# Fitting a nanobody to a RelE/StbE toxin

How do you cover a patch of greasy side chains when charged lysines sit right beside it? Burying hydrocarbon generally pays, while burying an unpartnered charge costs. That is the problem at this site on a bacterial type II toxin-antitoxin mRNA interferase of the RelE/StbE family. The structures and binding effects here are computed predictions, not experimental findings.

Target: MKLNWSSSYKRAFKRTVKINPDAQQKIITVMEKLSIDPFSLELKTHKLKGILENSWACAAGYDLRIIFNFVKNTETSEAEILLIDIGTHDQVY

Starting nanobody: QVQLQESGGGLVQAGGSLRLSCAASGNTLSGADAGWYRQAPGKEREFVAAILEFDRAIYADSVKGRFTISRDNAKNTVYLQMNSLKPEDTAVYYCASFDYGYWGQGTQVTVSS

This is the structural model for those sequences.
């Protein structure tokens, strides 16, 4: 499943890796797993509530969560992932 | 309290078809994000299919083109139509609700060669 980087995700990723450089490889590994099998049990993918009701989260190690949406490619009708944000539990919940 | 109840499992020959049902009590699956997982003996539970908002479906690559997830909101039920079954599809199939975090108890599917 294709991953699309939002501008907000690019900024959050850069900030997160700057603060915790050791997290970079784990985040990249989790993103690869997300593109292959977003509902894999190890990702702990779950639907968010409240103002983020249409968004999903998965675990990215180091108390980090990746926030994302499922979107539809208008040309292929295939499901794709739009990466929205990354941060600690307190930053994204 | 919600309970999810799977049904429709059984023994089928390779190339055959089955339709699994997942009925909810207490809460509705209507409009909810729900899915199917399966667990073969000695393996970890794995994703099969999900039905999301506006009946958008997502499938594991191993079942794409053979399995179809759907729902009937009037019956509060999610279905998994399994066609062209293979012996490697043999597993216990579990229904899950992503909105409420509930799991069913599972239904056995056995595909003989």
């Amino acid at each position: 499943m294709k991953l699309n980087w939002s501008s907000s995700y690019k900024r959050a990723f850069k900030r997160t890796v700057k603060i915790n450089p050791d997290a970079q490889q784990k985040i990249i590994t989790v993103m690869e797993k997300l593109s292959i099998d977003p509902f894999s049990l190890e990702l702990k993918t779950h639907k968010l509530k409240g103002i983020l009701e249409n968004s999903w989260a998965c675990a990215a190690g180091y108390d980090l969560r990746i926030i994302f949406n499922f979107v539809k490619n208008t040309e292929t009708s295939e499901a794709e992932i739009l990466l929205i944000d990354i941060g600690t539990h307190d930053q994204v919940y | 309290q919600v309970q999810l109840q799977e049904s429709g499992g059984g023994l089928v020959q390779a190339g055959g078809s089955l339709r699994l049902s997942c009925a909810a009590s207490g809460n509705t699956l209507s409009g909810a994000d729900a899915g199917w997982y399966r667990q073969a003996p000695g393996k970890e539970r794995e994703f099969v299919a999900a039905i999301l908002e506006f009946d958008r479906a997502i499938y594991a690559d191993s079942v794409k083109g053979r399995f179809t997830i759907s729902r009937d909101n009037a019956k509060n039920t999610v279905y998994l139509q399994m066609n062209s079954l293979k012996p490697e599809d043999t597993a216990v199939y579990y229904c899950a609700s992503f909105d409420y975090g509930y799991w069913g108890q599972g239904t056995q599917v056995t595909v003989s060669s």

Numbering is sequential along each chain, with no antibody scheme. Initially, the binder's framework covers the target's loop residue F39 and helical L41, its CDR2 reaches strand residues W56 and F70, and its D33 and D99 pair with target K47. Each mutant is compared with the baseline, the best design so far.

1. Is D33E with I58L bad news for binding? Yes, the prediction is worse. Binder D33, in CDR1, forms a salt bridge with target K47, while I58, in CDR2, touches target M1, F39 and F70. Both substitutions preserve chemistry and alter shape, but the mutant cannot be placed confidently, leaving the cause open.

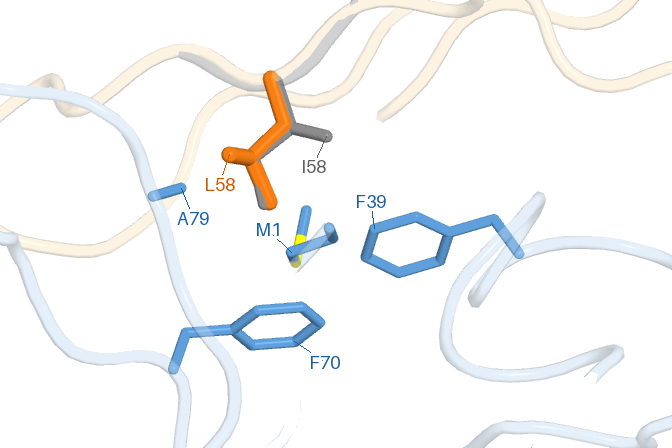
I58L, overlaid on the earlier pose near target M1, F39 and F70, with the old side chain gray, the new one orange and target residues blue. Throughout, dashed lines are the polar contacts of just the one model drawn; the text follows the consensus of the predictions, so the two can differ.

2. Is I58V with F98K a gain or a loss? A predicted loss, with no reliable pose. Binder F98, in CDR3, lies against target F39 and W56. A charge among those rings is plausibly costly, though position 58 shrinks at the same time.

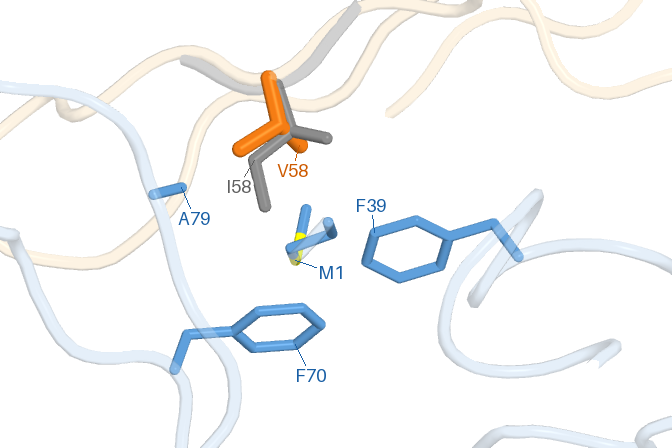
I58V, overlaid on the earlier pose near target M1, F39 and F70.

3. Do R56I and F98W hurt? No, predicted binding rises sharply, and this becomes the baseline. In CDR2, position 56 trades a hydrogen bond to the target's F70 backbone for packing against strand residues V71 and K72. Binder W98 keeps target F39 and W56 and also reaches K47. Both substitutions probably bury more nonpolar surface, so they share the credit.

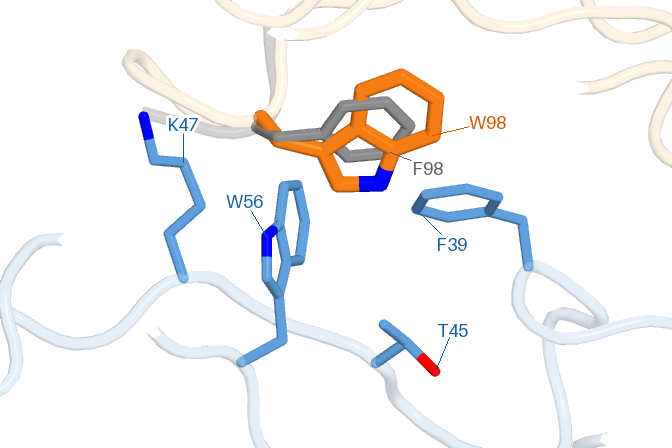
F98W beside target F39, K47 and W56.

4. Might I56F be bad news? Yes, the model ranks it lower. The ring keeps target K72 but swaps V71 for A79, and binder W98 loses target K47. A branched aliphatic side chain seems to fit this strand better.

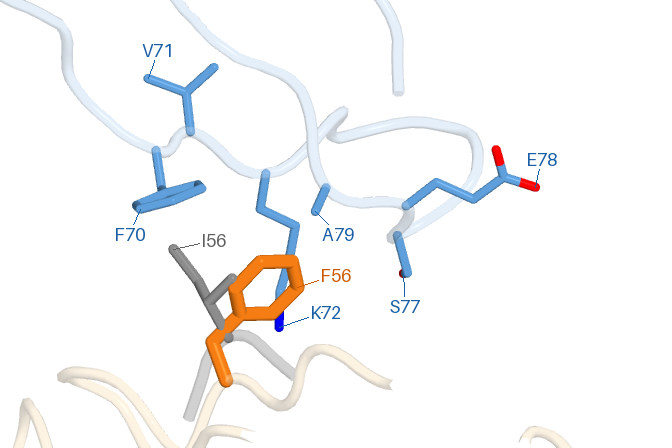
I56F beside target V71, K72 and A79.

5. Do L52N and I56V add up to a gain or a loss? A large predicted loss, and the pose is uncertain. Binder L52, in CDR2, nestles among target F39, W56 and F70, where a polar amide is probably ill suited. Valine also offers target V71 and K72 less surface.

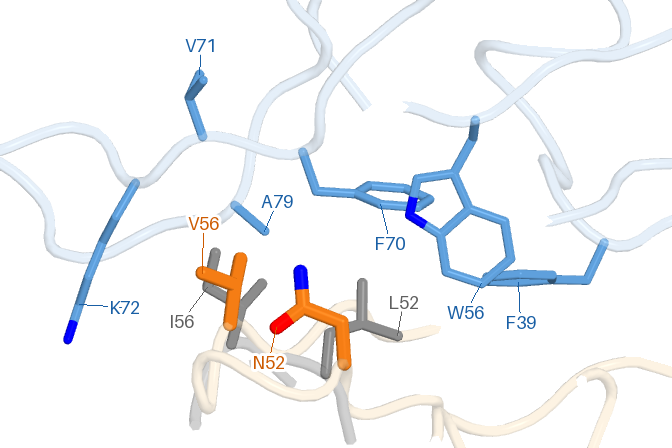
I56V and L52N with target F39, W56, F70, V71 and K72.

6. Does binding suffer with I58P and W98Y? Yes, badly, according to the model. Proline keeps target M1 but exchanges F70 and A79 for F39, and tyrosine misses target K47. New backbone hydrogen bonds appear, yet in the framework Y37 loses its bond to target F39 and W103 leaves target L41. The binder may be sitting differently.

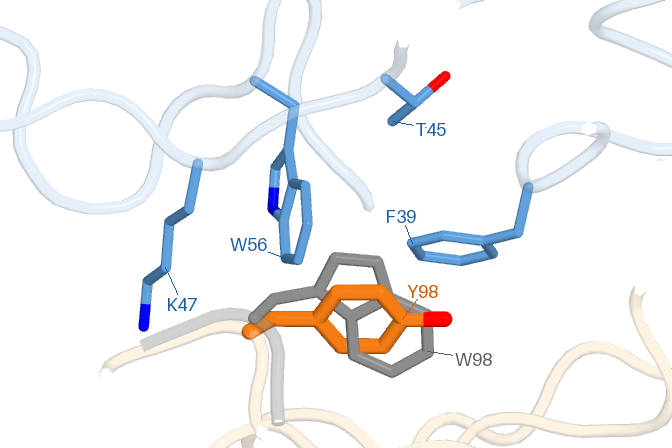
W98Y beside target F39, K47 and W56.

7. Is D33Y bad news? Yes, predicted binding falls steeply. Tyrosine still touches target K47 and W56 but cannot form a salt bridge. Binder D99, in CDR3, also switches from target K47 to K49, and I56 loses target V71. Leaving K47 without its acidic partners is the likely cost.

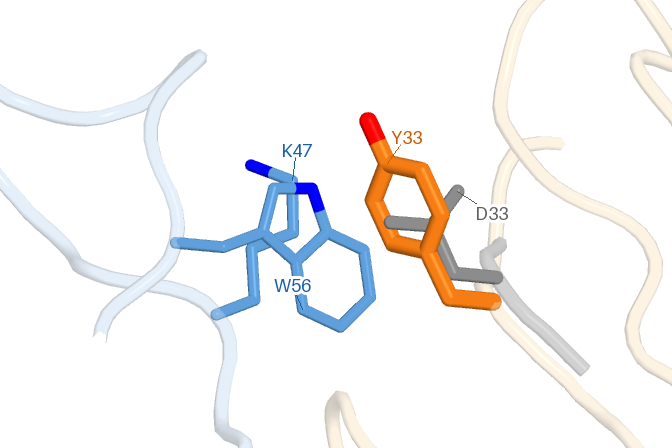
D33Y beside target K47 and W56.

8. Gain or loss for L52G with I56P? A heavy computed loss, without a trustworthy pose. Glycine removes the side chain that meets the target's aromatic cluster, while proline constrains the backbone opposite target V71 and K72. Either could unsettle CDR2.

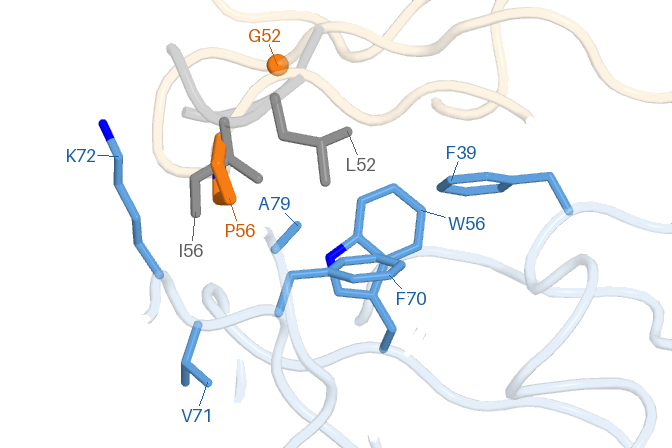
I56P and L52G with target F39, W56, F70, V71 and K72.

9. Do I56W and W98I hurt? Yes, the prediction is far worse, and no dependable pose emerges. The pair swaps isoleucine and tryptophan, so overall composition is unchanged. Presumably shape matters: position 56 may become too bulky, and 98 too small to span target F39, K47 and W56.

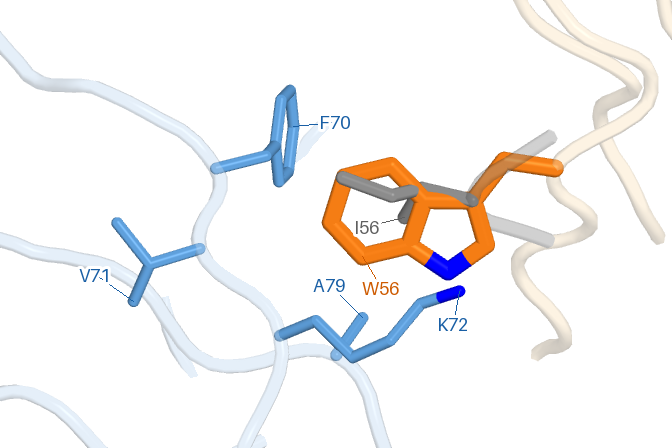
I56W beside target F70, V71 and K72.

10. Is A57I with W98Y bad news? No, neither good nor bad in the model. Position 57, in CDR2, only grazes target A79 before and after. Binder F54 and D55 gain backbone hydrogen bonds to target K72, and I56 reaches target F70. Meanwhile, Y98 misses target K47 and binder Y37 loses its hydrogen bond. These effects may cancel.

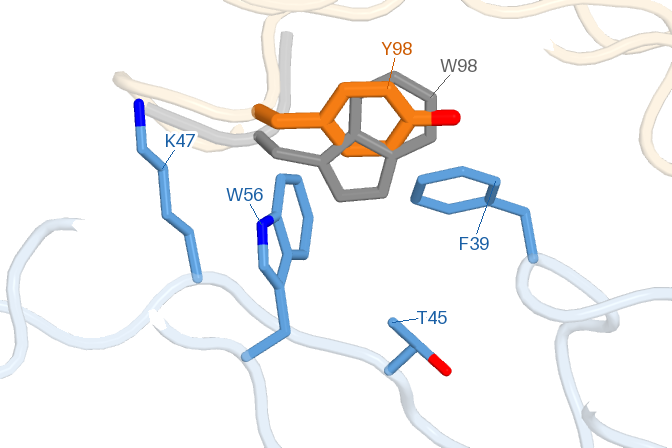
W98Y with target F39, K47 and W56.

11. Is I56Y with A57V a gain or a loss? A large predicted loss. Tyrosine leaves target V71 and K72 to touch A79 and hydrogen-bond to its backbone, while V57 makes no lasting contact. Binder W98 loses target K47, as with I56F, suggesting that a ring at 56 disturbs the wider fit.

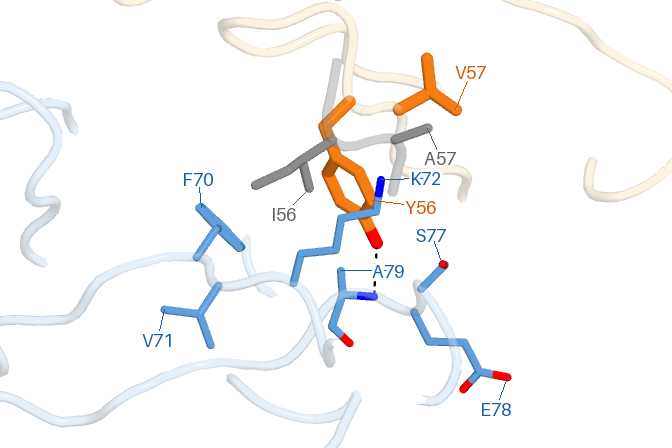
I56Y and A57V near target V71, K72 and A79.

12. Does binding suffer with E53S and I58G? Yes, it is expected to drop sharply. Binder E53, in CDR2, merely brushes target N54, and serine loses even that. Glycine gives up target M1, F70 and A79, and binder I56 slips off target V71. The lost hydrophobic packing is the likelier cause.

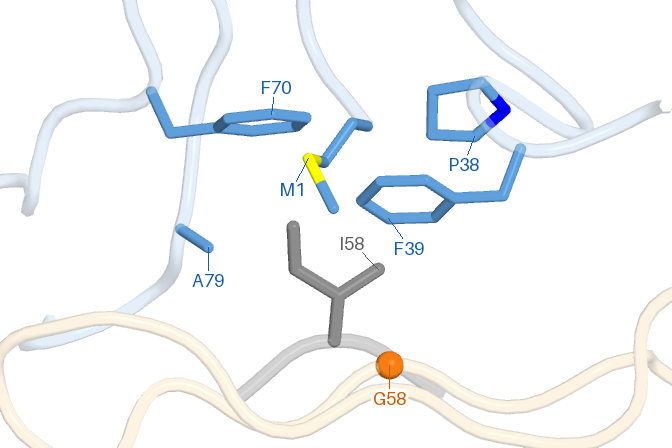
I58G near target M1, F70 and A79.

13. Is I58V alone bad news? No, it is predicted to be about neutral. Valine keeps target M1 and F70 and trades A79 for F39, so a smaller branched side chain apparently suffices. That points toward F98K as the trouble in mutant 2, although the background differs.

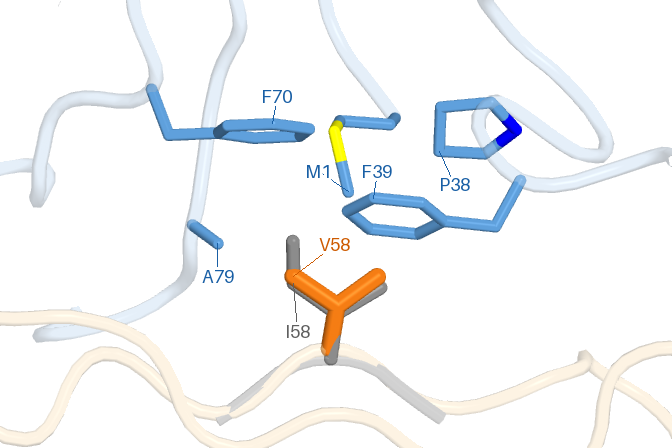
I58V beside target M1, F39 and F70.

14. Is A57I alone a gain or a loss? A predicted gain, and it joins the baseline. The side chain still only skims target A79, but binder D55 gains a backbone hydrogen bond to target K72 and I56 reaches target F70. Isoleucine may act indirectly, favoring an extended backbone that positions its neighbors. By comparison, W98Y appears to cancel this benefit in mutant 10.

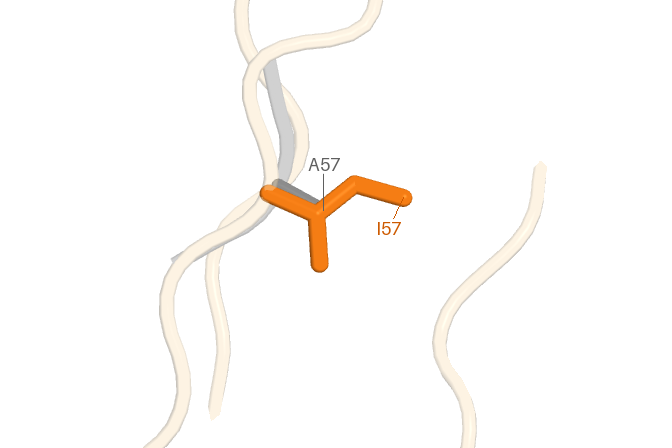
A57I, with no target residue close enough to draw.

15. Do L29I and F54G hurt? No, predicted binding is about the same. Position 29, in CDR1, has no persistent target contact either way. Position 54, in CDR2, bonds to target K72 through its backbone, which glycine still does, so the ring seems dispensable.

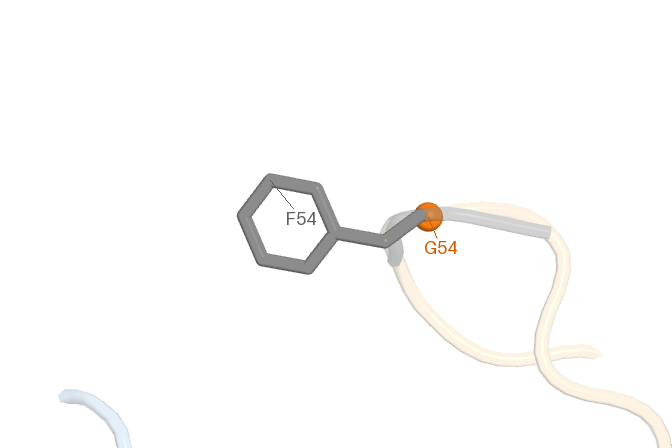
F54G, with no target residue close enough to draw.

16. Is I58M with W98Y bad news? Yes, the prediction is much worse. Methionine keeps target M1 and F70 and adds F39, while tyrosine again misses target K47. That lost reach probably contributes, and methionine's flexibility may too, but the contacts hardly explain so large a drop.

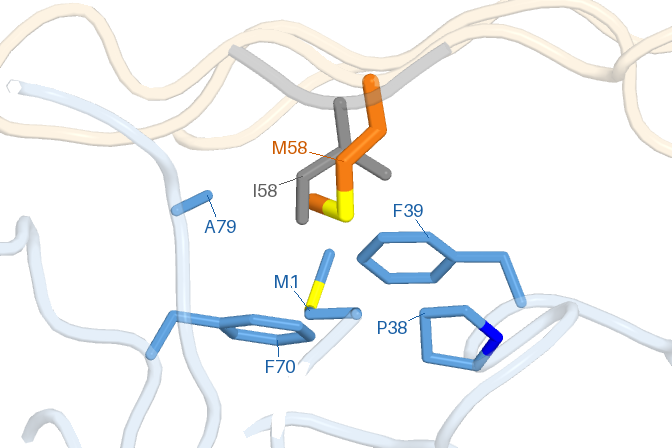
I58M beside target M1, F39 and F70.

17. Gain or loss for L29I with E53R? A predicted gain, and both enter the baseline. Binder I29 still makes no stable contact, and position 53 goes from brushing target N54 to placing a positive charge near target K47. That ought to repel, so the contacts do not explain the result. Neither substitution is tested alone.

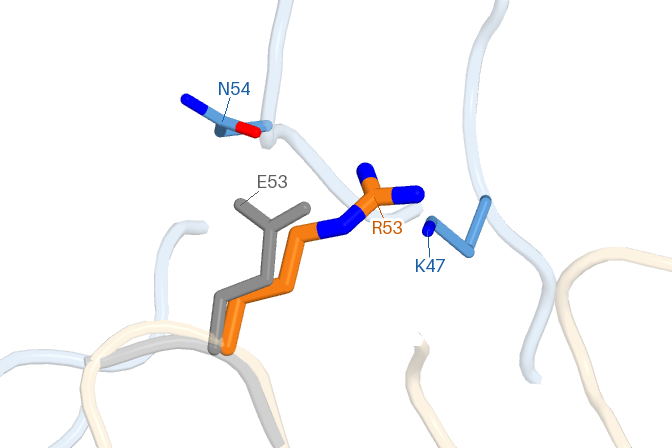
E53R near target K47 and N54.

The best design carries L29I, E53R, R56I, A57I and F98W. It has a confidently modelled interface and is predicted to bind far better than the start.

Final nanobody: QVQLQESGGGLVQAGGSLRLSCAASGNTISGADAGWYRQAPGKEREFVAAILRFDIIIYADSVKGRFTISRDNAKNTVYLQMNSLKPEDTAVYYCASWDYGYWGQGTQVTVSS

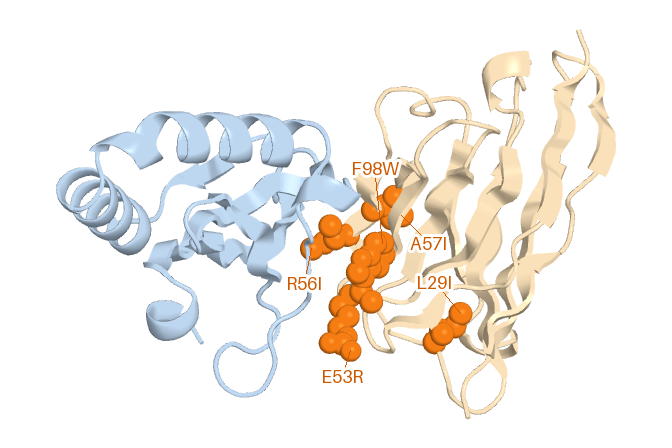
The final complex, with the target pale blue, the binder pale orange and the substituted side chains as orange spheres.

So what does this target want? The predictions favor hydrophobic cover for its aromatic cluster: leucine at binder position 52, isoleucine or valine at 58, and tryptophan at 98, which spans target F39, W56 and K47. They also favor acidic partners for K47, supplied by binder D33 and D99. Along the target's F70 to K72 strand, they prefer isoleucine at 56, supported by isoleucine at 57 and backbone hydrogen bonds from 54 and 55. Framework residues Y37, R45, F47, A50 and W103 cover target F39 and L41, though alternatives there are untested.

The predictions argue against rings at binder position 56, tyrosine at 33 and giving up tryptophan at 98. With less certainty, since these come from paired substitutions, they also discourage asparagine or glycine at 52 and stripping away the branched side chain at 58.